The target is a bacterial IPT/TIG domain-containing protein.

Target sequence: MLSALLLIACTAAPPTVDAVSPAEGQPGDAVKILGDQLVEGTTATLGGQPVDGLTVRGLTLMEGKVPAGLAPGPVELVVTAPDGQSARKAAAFEVKGAPKEEVPCGGDYTAYSAVATDQQVIKLDRFYKKPKESREVIELHFRDIEAIEYQARVMDDGAWCSAILIRMKDGGRYLFDDDHDVDLKDRAQEIAQGIGRGIDVLAEEPRPEPEAE

Starting antibody Fv, numbered sequentially along each chain: VH: DVQLQESGPSLVKPSQTLSLTCSVTGDSIFIKIWSWIRKFPGNRLEYMGYVYFDGYARYNPSLKSRISITRDTSKNQYYLDLNSVTTEDTATYYCANRNLSYWGQGTLVTVSA VL: DIVLTQSPATLSVTPGNSVSLSCRASQSVSDWLHWYQQKSHESPRLLIKFVSESMSGIPSRFSGSGSGTDFTLSINSVETEDFGMYFCQQSKGSPYTFGGGTKLEIK

Predicted complex (target, then binder):
Amino acid sequence: MLSALLLIACTAAPPTVDAVSPAEGQPGDAVKILGDQLVEGTTATLGGQPVDGLTVRGLTLMEGKVPAGLAPGPVELVVTAPDGQSARKAAAFEVKGAPKEEVPCGGDYTAYSAVATDQQVIKLDRFYKKPKESREVIELHFRDIEAIEYQARVMDDGAWCSAILIRMKDGGRYLFDDDHDVDLKDRAQEIAQGIGRGIDVLAEEPRPEPEAE
Amino acid sequence: DVQLQESGPSLVKPSQTLSLTCSVTGDSIFIKIWSWIRKFPGNRLEYMGYVYFDGYARYNPSLKSRISITRDTSKNQYYLDLNSVTTEDTATYYCANRNLSYWGQGTLVTVSA
Amino acid sequence: DIVLTQSPATLSVTPGNSVSLSCRASQSVSDWLHWYQQKSHESPRLLIKFVSESMSGIPSRFSGSGSGTDFTLSINSVETEDFGMYFCQQSKGSPYTFGGGTKLEIK
């Protein structure tokens, strides 16, 4: 009862956390952190890793991306105010296992991809040369597809690559087609329209320009 | 190594359908899209359209509904059908891959009464 | 349609001299511009893709430059095997279009 006038007037309210939305996903996915007293300068971690690109959007919302380096499974959310006060939510986010890495223009296989509307599936018929010749057939039913993804970017080796990927509702992602010389954006849009799904443009980098003198 | 070979009639009468086949041999597993191009007398080249491995096709609007490009993947063959031809369709016809880095040797088709 | 205008229509040259072939687009094609060679009784051969990227096996005397609407194919020290037709082609817009060609002939 005493000293409340003296100390409480100088103390900021602690942050609180309500949820992460969506409550599950994989590294790189966009997330919203819902709570209160999320003041400018507030930081956040998922599973002990800093949330990427964190932006405070007001006292009740922060936005960012799921950090790399997380093992699949439930992870804790921790937010920390600039004054060092923190709030935690156990199992606030479920990290989904990453699907097999699909490397656009990686050269590991050739895919003869088809949209079979009469069967309501996308068919991937993949031919691998290494370690030995093999064939993999993957069928992706339209009802299990979340979105079509398109990207065009300069790869690590400097080559430009255009790619179409299929993002599944369960978090799986599959390379449909890729090309070093042909922009696949129009094809990606036609696939998305034809199967009744949206398209996400993940990157639209131009081809590298010739080096200036 | 990939080889493309056009085949079909060298003479077609006006109003008929011009039908050509492109046969593909060699390392064709790397080629997912097949194009048709024609060269008119006087050295004018026209990109006619293409077909994707799954049968999806896109055509030059100048050819509208006269053109059909199809495939039979079990035979490794790609087809051009051009309806209602006139003498103005006389040209050398080529098949090629998506980025036009592999070309067939071409076949001259004459449209004449 | 994007119109590609090639000039000159005919270029006469003595072997050993260098030449430049021009291609001008009616609107920007960025760097989606490619060059082909076609010799008598042969199919077109892709020489250079994306303005300046030489295809495998193309002699180093062939080079490309330009951007946007103005493009050049250069042949340093023309050899007798270089005579024939040269075409530019754009893949920025639909449909793909070709230039009218430049005939390179012996002077």
């Amino acid at each position: 009862m005493l000293s409340a006038l003296l100390l409480i007037a100088c103390t900021a309210a602690p942050p609180t956390v309500d949820a992460v939305s969506p409550a599950e996903g994989q590294p790189g996915d966009a997330v919203k952190i819902l709570g209160d007293q999320l003041v400018e300068g507030t930081t956040a971690t998922l599973g002990g890793q800093p949330v990427d690109g964190l932006t405070v959007r007001g006292l009740t919302l922060m936005e960012g991306k799921v950090p790399a380096g997380l093992a699949p499974g439930p992870v804790e959310l921790v937010v920390t105010a600039p004054d060092g006060q923190s709030a935690r939510k156990a199992a606030a986010f479920e990290v989904k296992g990453a699907p097999k890495e699909e490397v656009p223009c990686g050269g590991d296989y050739t895919a003869y991809s088809a949209v079979a509307t009469d069967q309501q599936v996308i068919k991937l018929d993949r031919f691998y040369k290494k370690p030995k010749e093999s064939r993999e057939v993957i069928e992706l039913h339209f009802r299990d597809i979340e979105a079509i993804e398109y990207q065009a970017r300069v790869m690590d080796d400097g080559a430009w690559c255009s790619a179409i990927l299929i993002r599944m509702k369960d978090g799986g992602r599959y390379l449909f087609d890729d090309d070093h010389d042909v922009d696949l954006k129009d094809r990606a849009q036609e696939i998305a329209q034809g199967i009744g799904r949206g398209i996400d443009v993940l990157a639209e980098e131009p081809r590298p320009e010739p080096e200036a003198e | 190594d990939v080889q493309l070979q056009e085949s079909g009639p060298s003479l077609v009468k006006p109003s008929q359908t011009l039908s050509l086949t492109c046969s593909v041999t060699g390392d064709s597993i790397f080629i997912k899209i097949w194009s048709w191009i024609r060269k008119f007398p006087g050295n004018r080249l026209e990109y006619m359209g293409y077909v994707y491995f799954d049968g999806y096709a896109r055509y030059n609007p100048s050819l509208k509904s006269r053109i059909s490009i199809t495939r039979d993947t079990s035979k490794n063959q790609y087809y051009l059908d051009l309806n209602s031809v006139t003498t103005e369709d006389t040209a050398t016809y080529y098949c090629a891959n998506r980025n036009l880095s592999y070309w067939g040797q071409g076949t001259l088709v004459t449209v004449s009464a | 349609d994007i119109v590609l205008t090639q000039s000159p229509a005919t270029l006469s040259v003595t072997p050993g001299n260098s030449v430049s072939l021009s291609c001008r687009a009616s609107q920007s094609v960025s760097d989606w511009l490619h060059w082909y060679q076609q010799k008598s009784h042969e199919s077109p051969r892709l020489l250079i893709k994306f303005v300046s990227e030489s295809m495998s096996g193309i002699p180093s005397r062939f080079s490309g430059s330009g951007s946007g609407t103005d493009f050049t194919l250069s042949i340093n020290s023309v050899e007798t095997e270089d005579f024939g037709m040269y075409f530019c082609q754009q893949s920025k817009g639909s449909p793909y279009t070709f230039g009218g060609g430049t005939k390179l002939e012996i002077k």

All structures here are computed rather than measured, so every effect on binding is a prediction.

## Mutant 1: VH 30

Changing F to N at VH position 30, in CDR-H1, weakens predicted binding. F30 lies against target K129 and makes a backbone hydrogen bond to target Y112. The mutant cannot be placed confidently, so lost ring packing is only a possible cause. The starting design remains the running best.

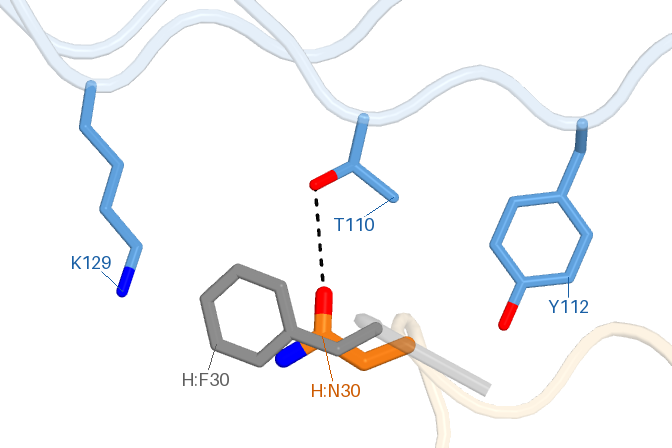
VH F to N at position 30 near target T110, Y112 and K129, with the old side chain gray, the new one orange and the target blue. These views use one predicted model apiece and draw its polar contacts as dashes; a bond that most other predictions lack is treated as absent in the text.

## Mutant 2: VH 30 and 33

With F to R at VH position 30 and I to Q at VH position 33, the modelled interface improves. R30 trades the phenylalanine's contacts for a hydrogen bond to T110, on a target strand. Q33 grazes target D177, V182 and L184, whereas I33 had no steady partner. VH F53 gains packing against target S113, and VH S28 loses its backbone bond to target Y112. Neither mutation can be credited alone, and both enter the running best.

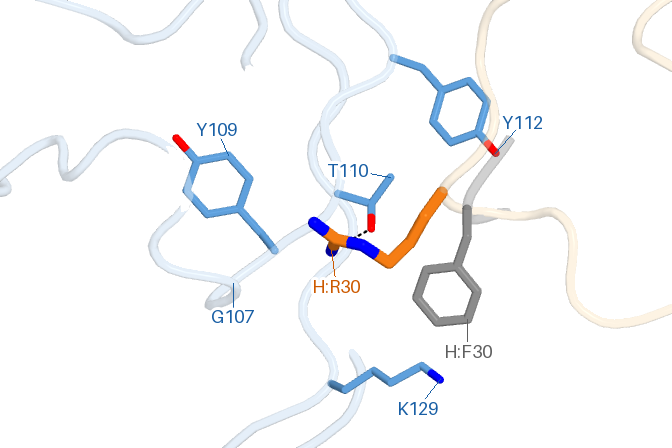
VH F to R at position 30, with target T110, Y112 and K129.

## Mutant 3: VH 53

Predicted binding is essentially unchanged by F to W at VH position 53, in CDR-H2. Both rings rest on target Y112, but tryptophan drops the contact with target S113. The extra bulk appears to add nothing, and F53 stays.

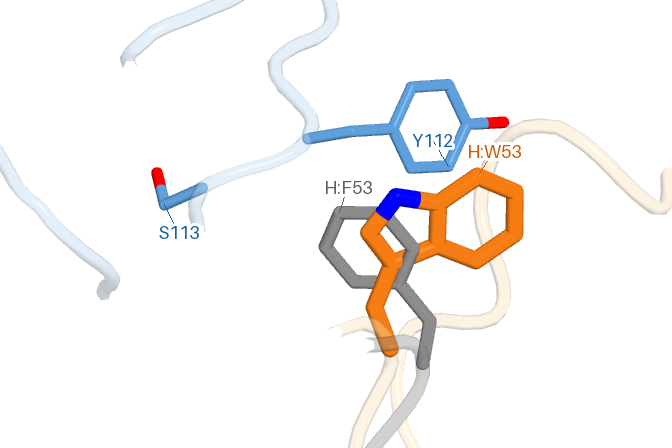
VH F to W at position 53, beside target Y112 and S113.

## Mutant 4: VL 31

D to N at VL position 31, in CDR-L1, increases predicted affinity. In the running best, D31 simply packs against target R207, while N31 hydrogen-bonds to the backbone of target R207 and P208. A neutral amide can donate bonds to backbone carbonyls, and shedding the negative charge may also help near target E209. The mutation is carried forward.

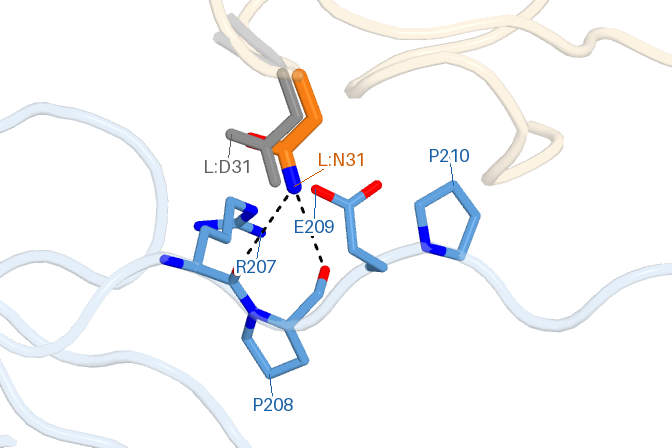
VL D to N at position 31, along target residues R207 to P210.

## Mutant 5: VH 32, 54 and 99

Three VH mutations, K to R at position 32, D to W at position 54 and N to H at position 99, are strongly disfavored by the calculation. In the running best, K32 forms a salt bridge with target D177, and N99 hydrogen-bonds to target D181. D54 packs against target A114, bonds to the backbone of target V115 and pairs with target R187. No reliable pose emerges to show which replacement does the damage, and none is kept.

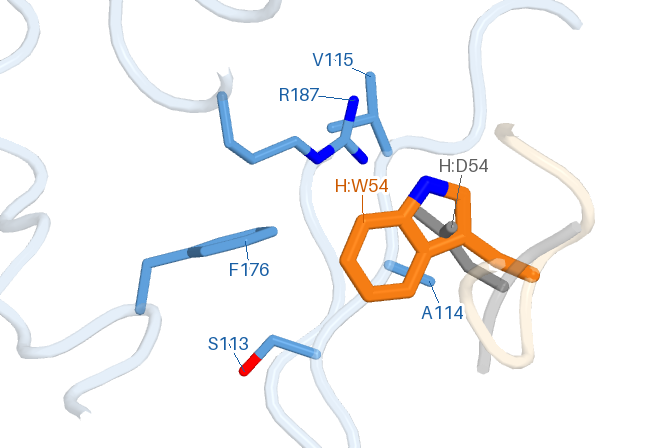
VH D to W at position 54, overlaid on the earlier design's pose, with target A114, V115 and R187.

## Mutant 6: VH 54

On its own, D to M at VH position 54 makes predicted binding much weaker. The aspartate links a target strand, at V115, with a target helix, at R187. The mutant's pose is uncertain, but uncharged methionine cannot form that salt bridge and is a poor hydrogen-bond partner. D54 stays.

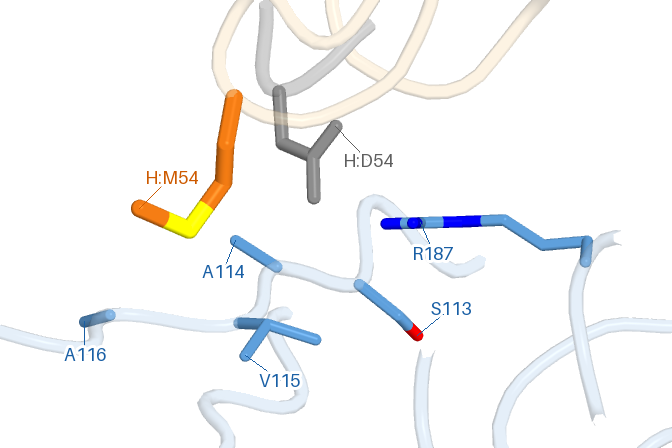
VH D to M at position 54, overlaid on the earlier design's pose, with target A114, V115 and R187.

## Mutant 7: VH 54

With D to T at VH position 54, predicted affinity decreases sharply. Threonine is small and polar, yet it too gives no dependable pose. This suggests that target V115 and R187 need the carboxylate's charge and geometry, which a hydroxyl cannot supply. The running best stands.

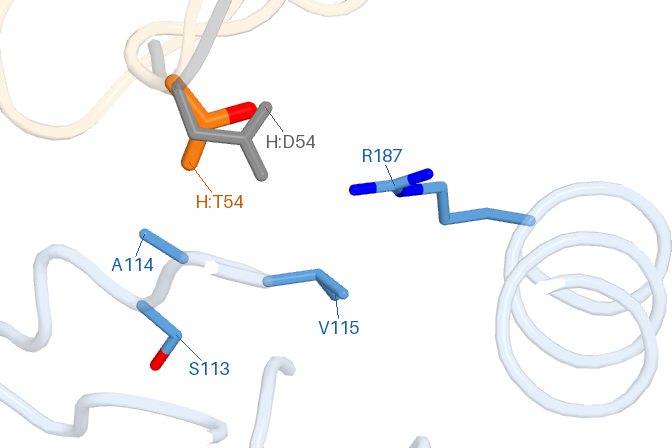
VH D to T at position 54, overlaid on the earlier design's pose, with target S113, V115 and R187.

## Mutant 8: VH 29, 30 and 53

Combining I to T at VH position 29, R to T at VH position 30 and F to V at VH position 53 leaves predicted binding about the same. T29 keeps the backbone bond to target Y112 but loses the packing, and T30 loses the bond to target T110. V53 still rests on target Y112.

Elsewhere, VH K32 exchanges a bond to the target A111 backbone for a salt bridge with target D178, while VH Y52 and R98 gain contacts with target D177. These gains may offset the losses. The mutant is not adopted.

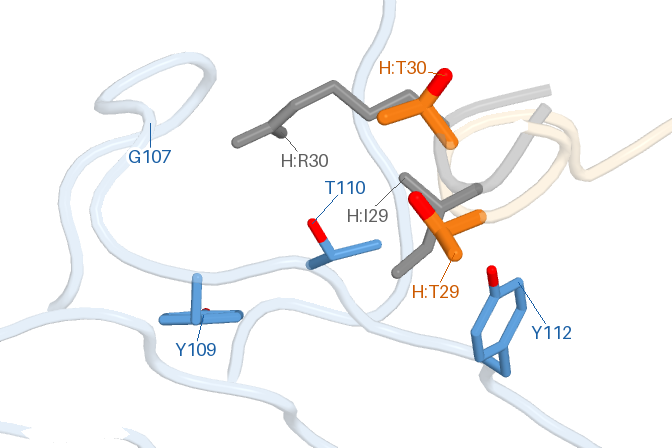
VH I to T at position 29 and R to T at position 30, near target T110 and Y112.

## Mutant 9: VH 30 and VL 31

R to N at VH position 30, together with N to S at VL position 31, has little effect on predicted affinity. VH N30 finds no steady partner, though VH I29 now packs against target T110. VL S31 only brushes target R207, P208 and P210. The lost hydrogen bonds therefore look dispensable here, and VL 31 may benefit mainly from being neutral. Neither mutation is kept.

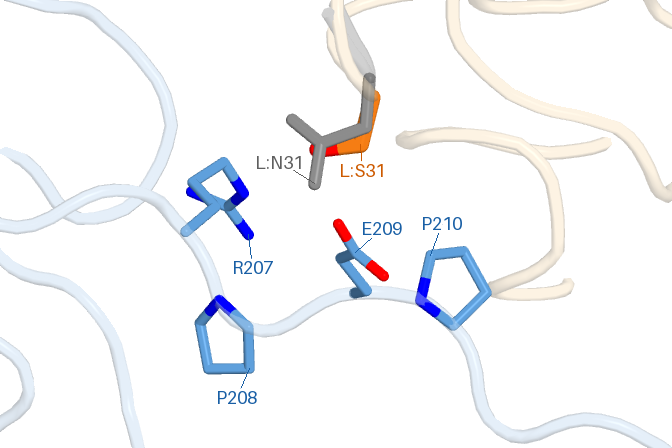
VL N to S at position 31, along target residues R207 to P210.

## Mutant 10: VH 32

Predicted binding is reduced by K to S at VH position 32, in CDR-H1. The lysine bonds to the target A111 backbone, lies against target Y112 and pairs with target D177. Serine makes only a glancing contact with D177, probably because it lacks both reach and charge. New packing between VH I29 and target F127 does not make up the difference, so K32 stays.

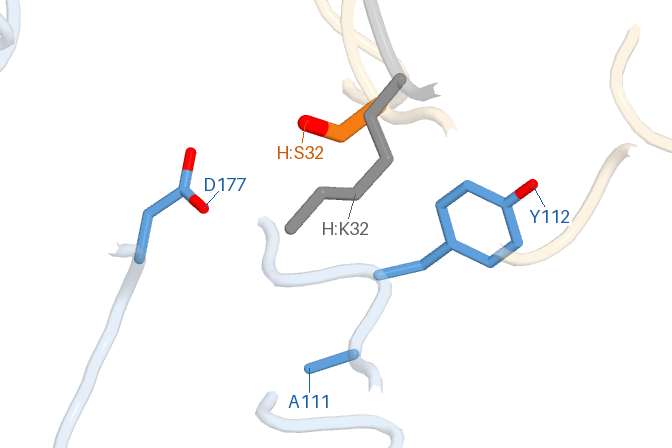
VH K to S at position 32, with target A111, Y112 and D177.

## Mutant 11: VH 56 and VL 50

The modelled interface deteriorates severely with Y to R at VH position 56 and F to S at VL position 50. VH Y56 lies on the target helix at R187 and E190, and VL F50, in CDR-L2, lies against target D181 and R207. Removing two broad packing surfaces could explain the result, as could placing an arginine beside R187. The mutant has no trustworthy pose and is dropped.

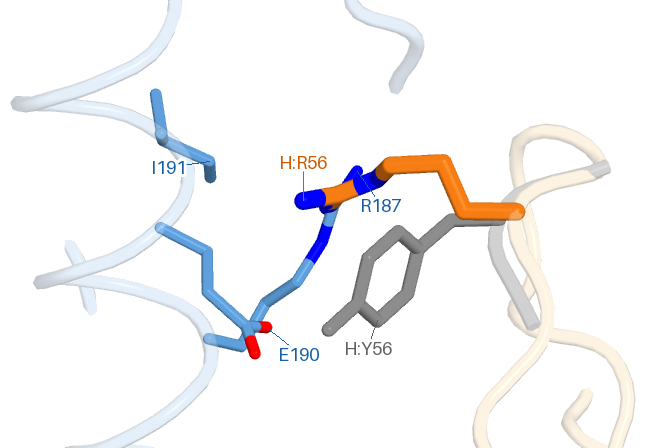
VH Y to R at position 56, overlaid on the earlier design's pose, with target R187 and E190.

## Mutant 12: VH 29, VH 52 and VL 31

I to K at VH position 29, Y to R at VH position 52 and N to D at VL position 31 together make predicted binding far weaker. The mutations replace VH I29, which packs against target Y112, and VH Y52, which contacts target F176 and bonds to target D177. They also undo the favored VL 31 change. Positive charges may fit poorly against these aromatic residues, but the pose is unresolved and the effects cannot be separated. None is retained.

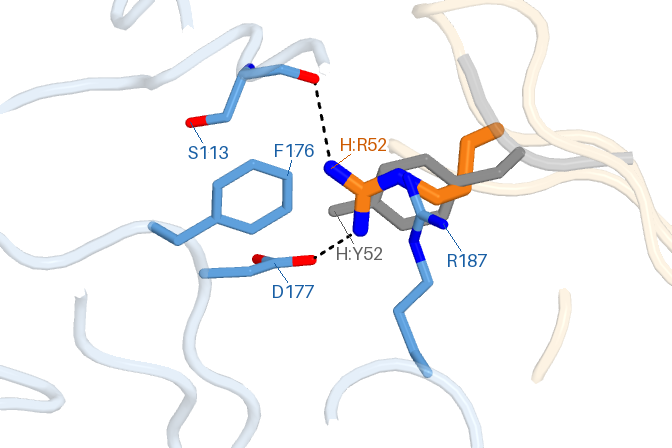
VH Y to R at position 52, with target F176, D177 and R187.

## Mutant 13: VH 54, VH 98 and VL 32

Making D to F at VH position 54, R to L at VH position 98 and W to I at VL position 32 greatly reduces predicted binding. In the running best, VH R98 of CDR-H3 packs against target V182, and VL W32 against target W160 and D183. The mutant cannot be positioned with confidence. Losing VH D54 may be enough, judging by its single mutants, so little is learned about the other two sites. All three original residues stay.

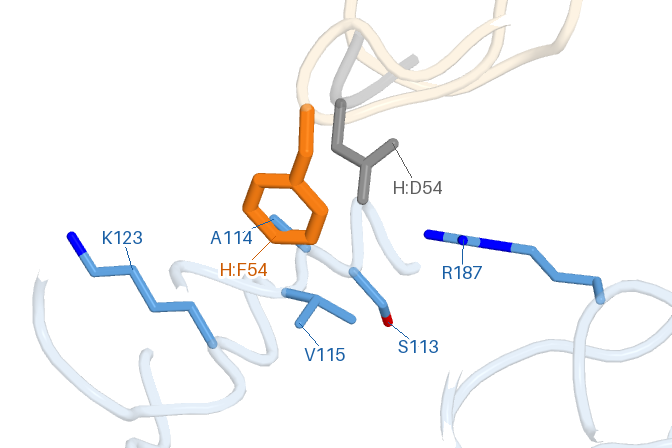
VH D to F at position 54, overlaid on the earlier design's pose, with target A114, V115 and R187.

## Mutant 14: VH 53, VH 56 and VL 31

The calculation heavily disfavors F to I at VH position 53 combined with Y to V at VH position 56 and N to D at VL position 31. No convincing pose is found. Since VH 53 accepts valine in mutant 8, likelier causes are the loss of the VH Y56 ring from target R187 and E190, and the return of VL D31. The running best is retained.

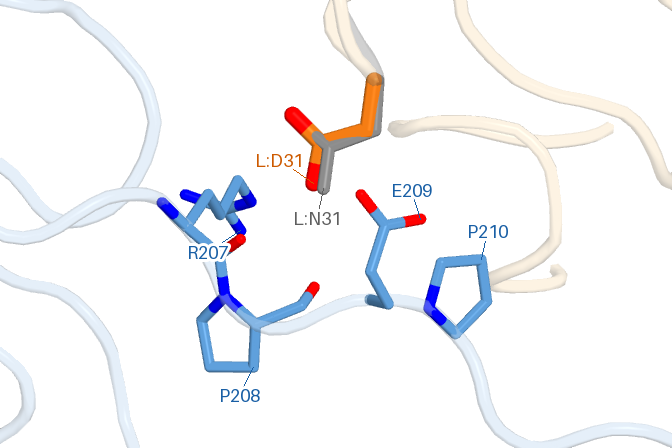
VL N to D at position 31, overlaid on the earlier design's pose, along target residues R207 to P210.

## Mutant 15: VH 29, 30 and 58

With I to F at VH position 29, R to N at VH position 30 and R to K at VH position 58, predicted binding is stronger. F29 keeps the backbone bond to target Y112 and shifts its packing to target T110 and F127. N30 preserves the bond to target T110, and K58 the salt bridge with target D186. VH R98 gains salt bridges with target D177 and D179, and VH Y52 now packs against D177.

The new ring may fill the strand surface better, though no mutant isolates it. N30, disfavored in mutant 1, is accommodated here, so its effect seems to depend on its neighbors. All three mutations are carried forward.

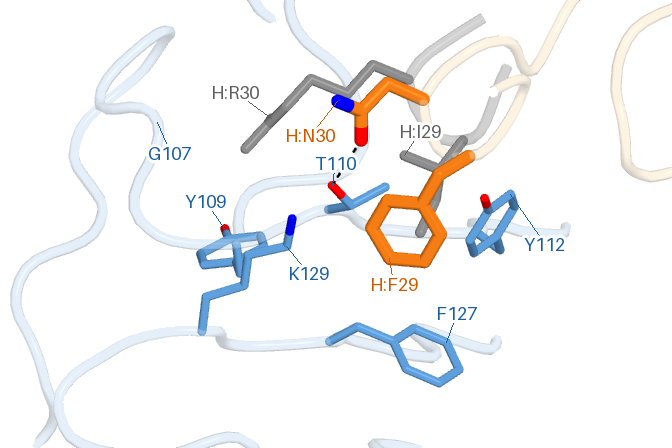
VH I to F at position 29 and R to N at position 30, with target T110, Y112 and F127.

## The resulting design

Mutant 15 is the best design overall. It differs from the start by carrying VH F29, N30, Q33 and K58, plus VL N31. Its predicted binding is much stronger, with moderate confidence in the modelled interface.

Final sequence: VH: DVQLQESGPSLVKPSQTLSLTCSVTGDSFNIKQWSWIRKFPGNRLEYMGYVYFDGYAKYNPSLKSRISITRDTSKNQYYLDLNSVTTEDTATYYCANRNLSYWGQGTLVTVSA VL: DIVLTQSPATLSVTPGNSVSLSCRASQSVSNWLHWYQQKSHESPRLLIKFVSESMSGIPSRFSGSGSGTDFTLSINSVETEDFGMYFCQQSKGSPYTFGGGTKLEIK

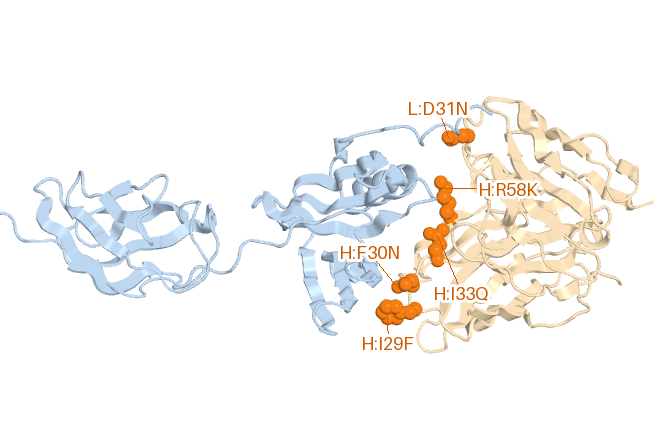
The whole final complex, with the target pale blue, the binder pale orange and side chains that differ from the start as orange spheres.

## What the target wants

The predictions most clearly favor aspartate at VH 54, bridging target V115 and R187, and a long, positive lysine at VH 32, reaching target D177. At VL 31 they favor a neutral polar residue beside target P208. VH 30 and 53 are more permissive, and the best design has an aromatic ring at VH 29 against target T110 and F127.

Other contacts are not tested individually. Aromatic VH Y52, VH Y56, VL W32 and VL F50 supply packing. VH K58, VH R98 and VL K49 pair with target aspartates, VH N99 bonds to target D181, and VL E53 pairs with target R207.

The predictions argue against removing the VH 54 carboxylate, shortening VH 32 to serine or restoring aspartate at VL 31. Every combination that replaces one of those four aromatic residues is also strongly disfavored, so they are safest left in place.